Mutating a nanobody against a DUF2795 domain-containing protein

An aspartate on a helix is the most distinctive residue of this site, a charged group with several of the starting nanobody's hydroxyls gathered around it. The target is a DUF2795 domain-containing protein from unclassified Candidatus Melainabacteria. All structures and binding effects here are computed predictions, not bench measurements.

Target sequence: MGERGPLPGHAYGAAAVASIFKNADFPMSKDDIMQKYGDREIEYTKGNPVKVKDVLSNIPSETFNSPADLEHAFHEKLS

Starting nanobody: EVQLLESGGGLVQAGDSLRLSCAASGRTDSLNIMGWFRQAPGKEREFVAAITVISGSTYYADSVKGRFTISRDNAKNTVYLQMNSLKPEDTAIYYCAASSLFLGPRRLRDGEFDYWGQGTQVTVSS

In silico complex, binder last:
Amino acid sequence: MGERGPLPGHAYGAAAVASIFKNADFPMSKDDIMQKYGDREIEYTKGNPVKVKDVLSNIPSETFNSPADLEHAFHEKLS
Amino acid sequence: EVQLLESGGGLVQAGDSLRLSCAASGRTDSLNIMGWFRQAPGKEREFVAAITVISGSTYYADSVKGRFTISRDNAKNTVYLQMNSLKPEDTAIYYCAASSLFLGPRRLRDGEFDYWGQGTQVTVSS
């Protein structure tokens, strides 16, 4: 019952970050990301979709200057 | 290391409520998720509920949704399981568990949890 995958055409890793945040204008504050994307699930690692807020809540950075900064944060926590 | 100490188990009647507690101690700063599993006689240990430590996201097994509520007191490193409308089928040893991994709902299984309590017996008589 609680096993739901991402929709068809989903991506993993850096591609998942790019897909989720494709319309984001950087730099963004962590608070803005949490408000706008926090409840979105990201399947950075295959088989483990997690909420954006669950990962970013554990990162001390307050601002992300680029999609690469954000990808790095996901990589650090999920790899 | 991390140590988990459960309390609150007991013998109750069907329809009653019971609240379990799990206090975490030791090097708890690495924990990302805490939760509860249970094992009834002759059955495999199964997932019950989990809560993410910082963000507070909650997840429940279908069999307990609407009846059980997991919560956390951040100041005390303590997780609670409020069990309402208990049924004889809820009879089991309840284990507190914690993990340093970031686990989503599809990976909430006992092999993903690093730390375990000793278990507390919950018995629901009809």
């Amino acid at each position: 019952m609680g096993e739901r995958g991402p929709l068809p055409g989903h991506a993993y890793g850096a591609a998942a970050v790019a897909s989720i945040f494709k319309n984001a204008d950087f730099p963004m504050s962590k608070d803005d990301i949490m408000q706008k994307y926090g409840d979105r699930e990201i399947e950075y690692t295959k088989g483990n979709p997690v909420k954006v807020k669950d990962v970013l809540s554990n990162i001390p950075s307050e601002t992300f200057n680029s999609p690469a900064d954000l990808e790095h944060a996901f990589h650090e926590k999920l790899s | 290391e991390v140590q988990l100490l459960e309390s609150g188990g007991g013998l109750v009647q069907a329809g009653d409520s019971l609240r379990l507690s799990c206090a975490a101690s030791g090097r708890t700063d690495s924990l990302n998720i805490m939760g509860w599993f249970r094992q009834a006689p002759g059955k495999e240990r199964e997932f019950v509920a989990a809560i993410t430590v910082i963000s507070g996201s909650t997840y429940y097994a279908d069999s307990v949704k609407g009846r059980f509520t997991i919560s956390r007191d951040n100041a005390k490193n303590t997780v609670y399981l409020q069990m309402n409308s208990l049924k004889p089928e809820d009879t089991a040893i309840y284990y507190c568990a914690a993990s340093s991994l970031f686990l989503g709902p599809r990976r909430l299984r006992d092999g993903e949890f690093d730390y375990w309590g000793q278990g507390t017996q919950v018995t629901v008589s009809s």

Numbering runs sequentially along each chain, not by an antibody scheme. The aspartate is target D54, initially hydrogen bonded to the binder's CDR2 residues S55, S57 and Y59. Each mutant is built on and compared with the baseline, meaning the best design so far.

I54L, in CDR2, leaves predicted binding about the same. Leucine rests against target S57 and N58 just as isoleucine does, so this spot seems indifferent to where the side chain branches. The starting design remains the baseline.

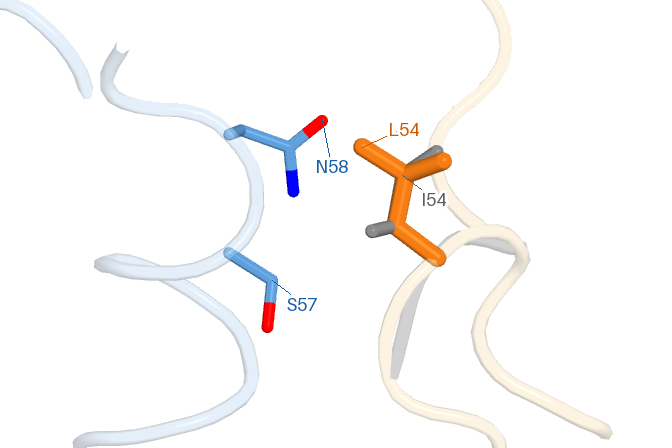
I54L beside target S57 and N58, with the old side chain gray, the new one orange and target residues blue. Each close-up shows one of several predicted models, with close polar atoms joined by dashes; the text follows the consensus of the predictions, so the two can differ.

F102K, in CDR3, is computed to be neutral and is not kept. Phenylalanine lies against target D54, V55, N58, K77 and L78. Lysine still touches V55, K77 and L78, presumably through its hydrocarbon stem, and hydrogen bonds to N58 and the D54 backbone. Binder T52 and S55 gain hydrogen bonds, while Y59 loses its own.

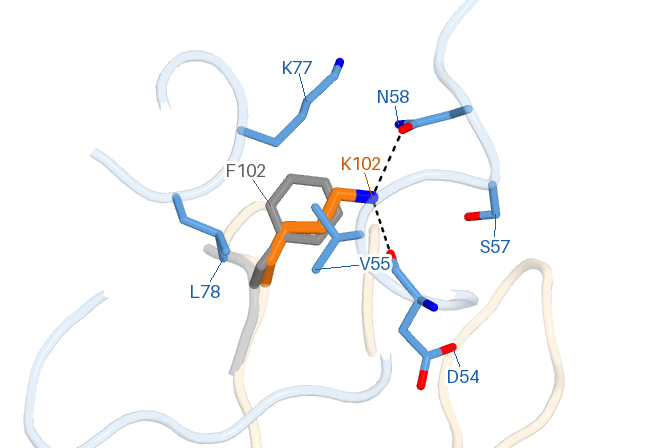
F102K among target D54, V55, N58, K77 and L78.

S57F with P105Y is expected to hurt badly, and the pair is discarded. Binder S57 gives up the hydroxyl that bonds to target D54, while P105 in CDR3 only grazes target E41 and P49 beforehand. The mutant cannot be placed reliably, and either new ring could be responsible.

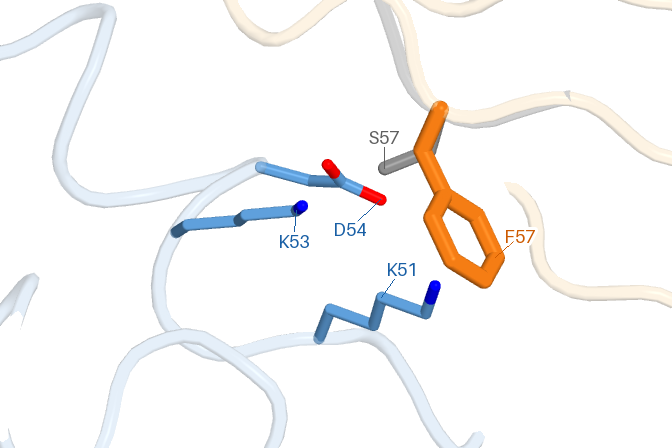
S57F laid onto the earlier design's pose, near target K51, K53 and D54.

With I54H and F102I, predicted binding is stronger, and this becomes the baseline. The histidine touches target S57 but leaves N58. The isoleucine sits against target V50, V55, K77 and L78, a largely nonpolar patch that plausibly suits an aliphatic side chain. Binder N32 gains a hydrogen bond to target N58, and target D54 trades its bonds with binder S57 and Y59 for one with the S55 backbone. Neither mutation can be credited alone.

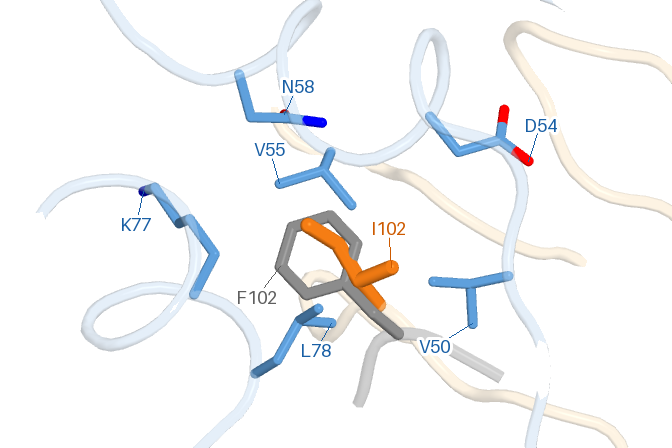
F102I with target V50, D54, V55, N58, K77 and L78.

The S55R, I102L mutant is predicted to bind far more weakly, so the baseline stands. Arginine replaces a small residue that bonds to target D54 and lies against target K51 and K53, while leucine reshapes the nonpolar contact. Crowding or repulsion near those lysines is plausible, but no trustworthy complex emerges, and the leucine may contribute.

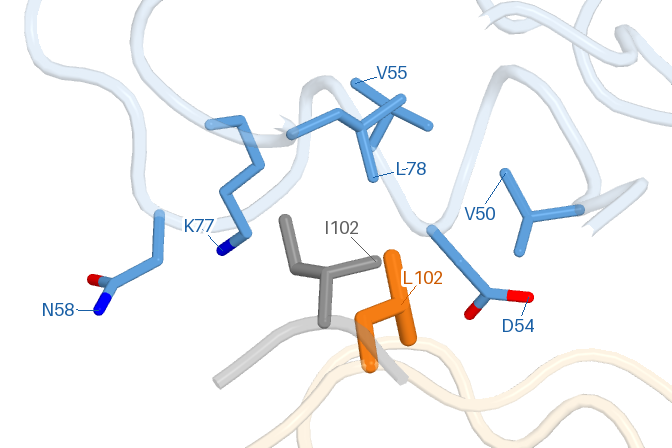
I102L amid target V50, V55, K77 and L78.

Y59F plus G104S is computed to be strongly unfavorable and is dropped. In the baseline, binder Y59 only brushes target P49, and G104 skims the target loop from N48 to V50. Such light contacts do not explain the loss, and the mutant's position is uncertain. CDR3 may need glycine's backbone freedom.

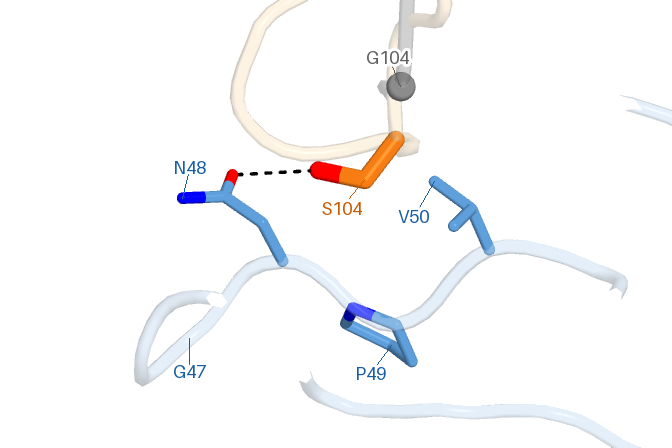
G104S next to target G47, N48, P49 and V50.

Combining N32Y with G104R makes predicted binding much weaker, and neither is retained. The CDR1 asparagine that bonds to target N58 becomes a bulky ring, and the glycine beside the target loop becomes long and charged. Without a dependable model of the complex, the two effects cannot be traced.

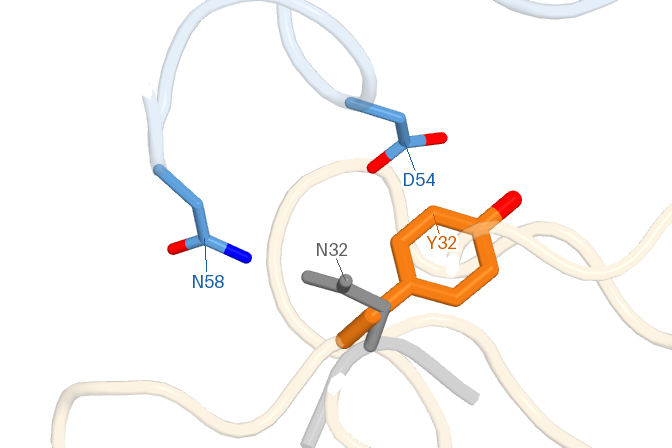
N32Y near target D54 and N58.

R107S is expected to make little difference. This CDR3 arginine hardly reaches target N48, whereas serine hydrogen bonds to it. A surface hydrogen bond often just replaces one with water, which may be why nothing is gained. The baseline keeps R107.

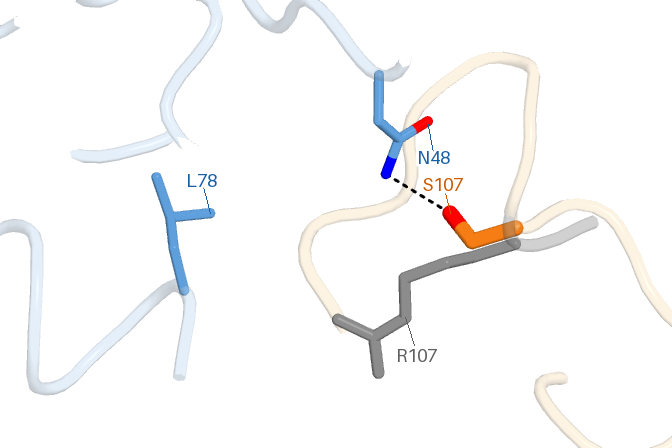
R107S with target N48 and L78.

For S57N with R106P, predicted binding is far weaker, and both are set aside. Binder S57 has only glancing contact with target K51 and D54 in this baseline, but R106 lies along target G47 and N48 and hydrogen bonds to both. Proline lacks an amide hydrogen and restricts the backbone, so it could disrupt that arrangement. However, the mutant has no convincing placement, and S57N may share the blame.

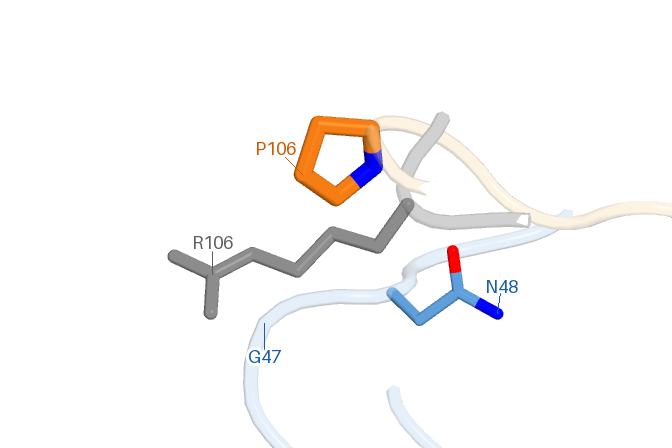
R106P superimposed on the earlier design's pose, beside target G47 and N48.

N32H together with I102F is computed to be unfavorable, leaving the baseline unchanged. Histidine keeps a hydrogen bond to target N58 and adds one to the target S57 backbone. Phenylalanine meets target V50, D54 and N58 but gives up V55, K77 and L78. That lost packing may outweigh the gains, which include new contacts from binder L103 and R106, though the two mutations are not separated here.

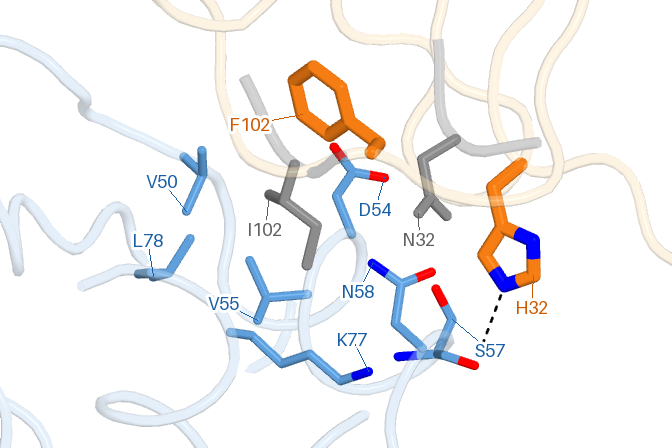
I102F and N32H with target V50, D54, V55, S57, N58, K77 and L78.

I102Y on its own is expected to hurt. Tyrosine retains target V55, K77 and L78, exchanges V50 for D54, and hydrogen bonds to target N58, which loses its bond to binder N32. The patch appears to suit compact isoleucine better than a long polar ring, and I102 stays.

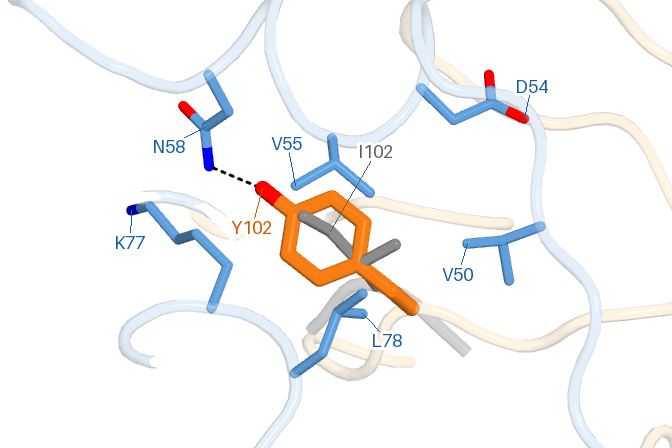
I102Y surrounded by target V50, D54, V55, N58, K77 and L78.

The P105R mutant is predicted to bind more tightly and becomes the baseline. Proline leans on target N48 and P49, whereas arginine reaches target E41, lying against it and forming a salt bridge. Pairing with this acidic loop residue is the likely benefit. CDR2 also adjusts: binder H54 moves from touching target S57 to hydrogen bonding with N58, and binder S57 regains its bond to target D54.

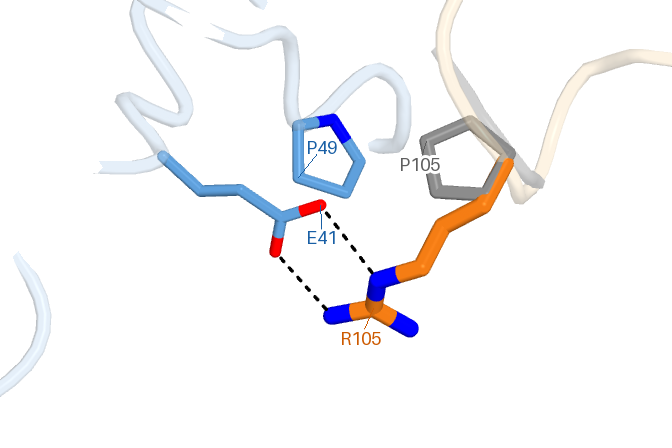
P105R near target E41 and P49, with the old binder laid onto the new pose.

S55A is computed to be favorable and is carried forward. Serine hydrogen bonds to target D54, S57 and the K53 backbone, while alanine simply nestles against K53 and D54. Burying a hydroxyl means stripping away its water, and those bonds may not repay the cost, especially as binder T52 and S57 can still satisfy the aspartate.

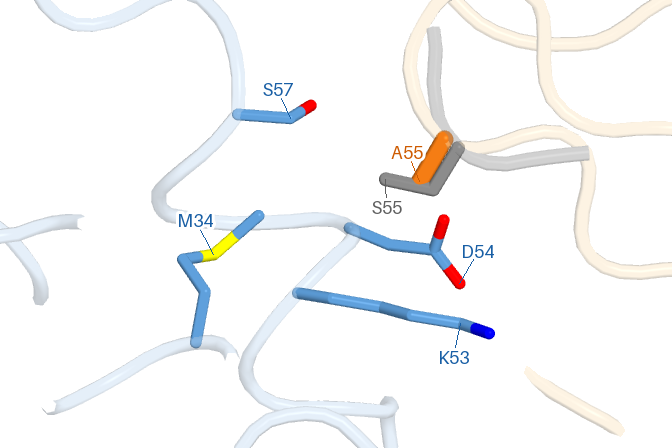
S55A with target M34, K53, D54 and S57.

Predicted binding is weaker with L103H, so leucine stays. Both side chains make only marginal contact from CDR3 to target N48 and V50, and binder R107 loses its contact with target G47. These small changes do not clearly account for the result.

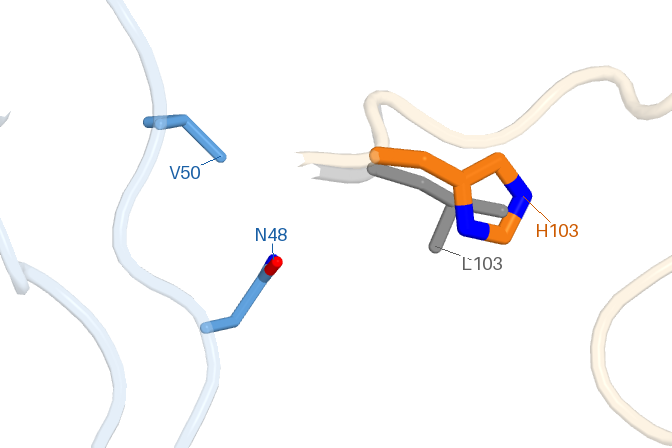
L103H beside target N48 and V50.

The R105K mutant is predicted to bind more weakly and is not kept. Lysine preserves the salt bridge to target E41 but loses arginine's packing against it. Charge alone therefore seems insufficient, and the broad, flat guanidinium group probably adds useful contact.

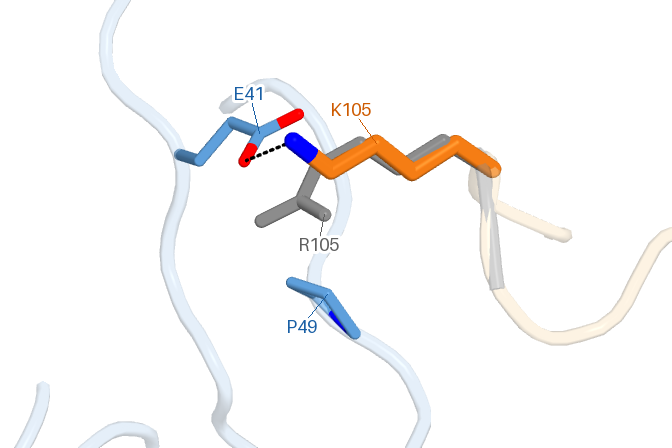
R105K facing target E41 and P49.

R106L has essentially no computed effect, and arginine remains in the baseline. Leucine keeps the contact with target P49 while losing G47 and the salt bridge to E43. That bridge apparently adds little, or nonpolar contact with the proline makes up for it.

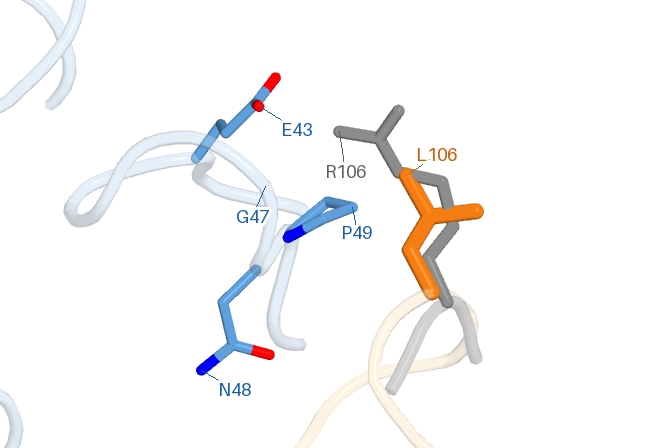
R106L alongside target E43, G47, N48 and P49.

L103F is expected neither to help nor to hurt, and is not adopted. Like leucine, the ring scarcely meets target N48 and V50. Binder I102 loses contact with target V50, and R107 with target G47. Since the G47 contact also disappears with L103H, its loss is unlikely to explain that mutant's result.

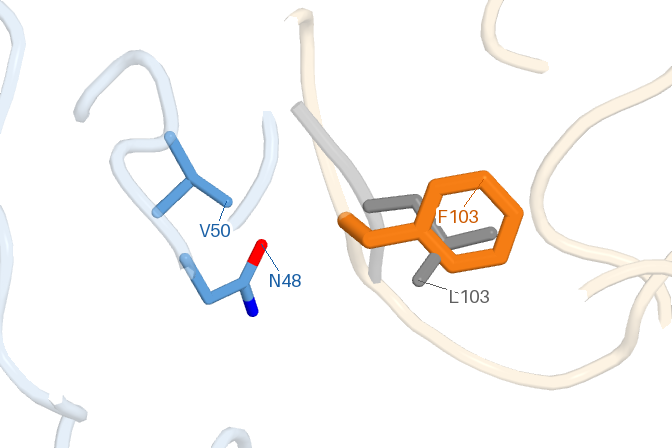
L103F near target N48 and V50.

G104P is computed to be highly unfavorable and is rejected. The baseline glycine hydrogen bonds through its backbone to target N48, and with proline no credible bound arrangement is found. A rigid ring probably prevents the close approach or backbone shape needed here, which would also fit the double mutants containing G104S and G104R.

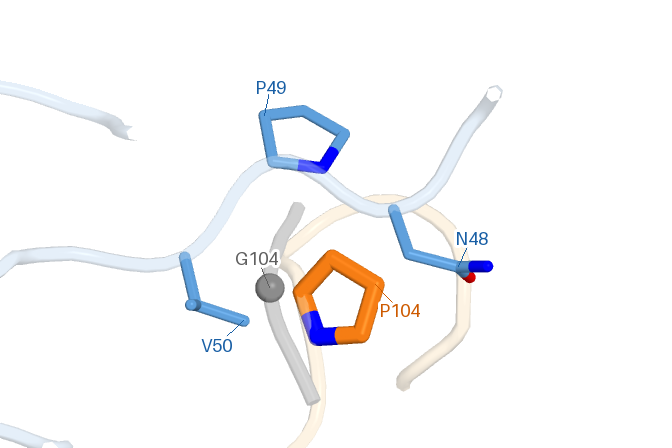
G104P against target N48, P49 and V50.

The best design overall carries I54H, S55A, F102I and P105R. It is predicted to bind far more tightly than the starting nanobody, with a confidently modelled interface.

Final sequence: EVQLLESGGGLVQAGDSLRLSCAASGRTDSLNIMGWFRQAPGKEREFVAAITVHAGSTYYADSVKGRFTISRDNAKNTVYLQMNSLKPEDTAIYYCAASSLILGRRRLRDGEFDYWGQGTQVTVSS

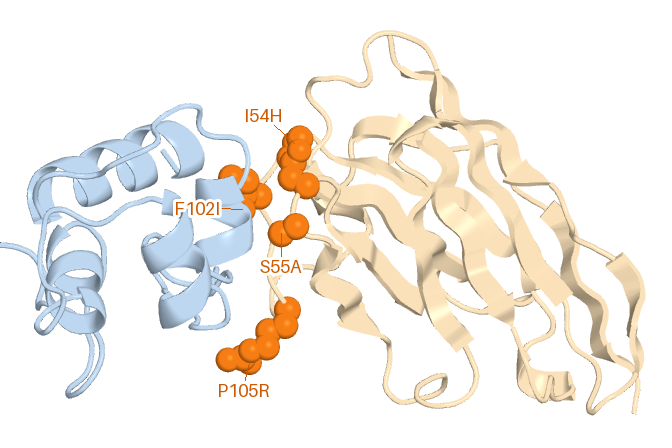
The whole final complex, with the target pale blue, the binder pale orange and side chains that differ from the start as orange spheres.

For this target, the predictions favor a CDR3 with isoleucine at 102 against target V50, V55, K77 and L78, glycine at 104 next to target N48, and arginine rather than lysine at 105 to engage target E41. In CDR2, they favor small residues around target D54, with hydroxyls at binder 52 and 57 and alanine at 55. Binder H54 supplies a hydrogen bond to target N58, although its benefit is never separated from that of I102. Binder positions 106 and 107 are more forgiving, accepting leucine and serine respectively.

The predictions argue against tyrosine at binder 102, histidine at 103 and especially proline at 104. Other replacements for that glycine, proline at 106, and larger side chains at 32, 55 or 57 also look risky, though that evidence comes only from double mutants. Extra hydrogen bonds are a poor guide on this surface, where side chain size and fit appear to matter more for predicted binding.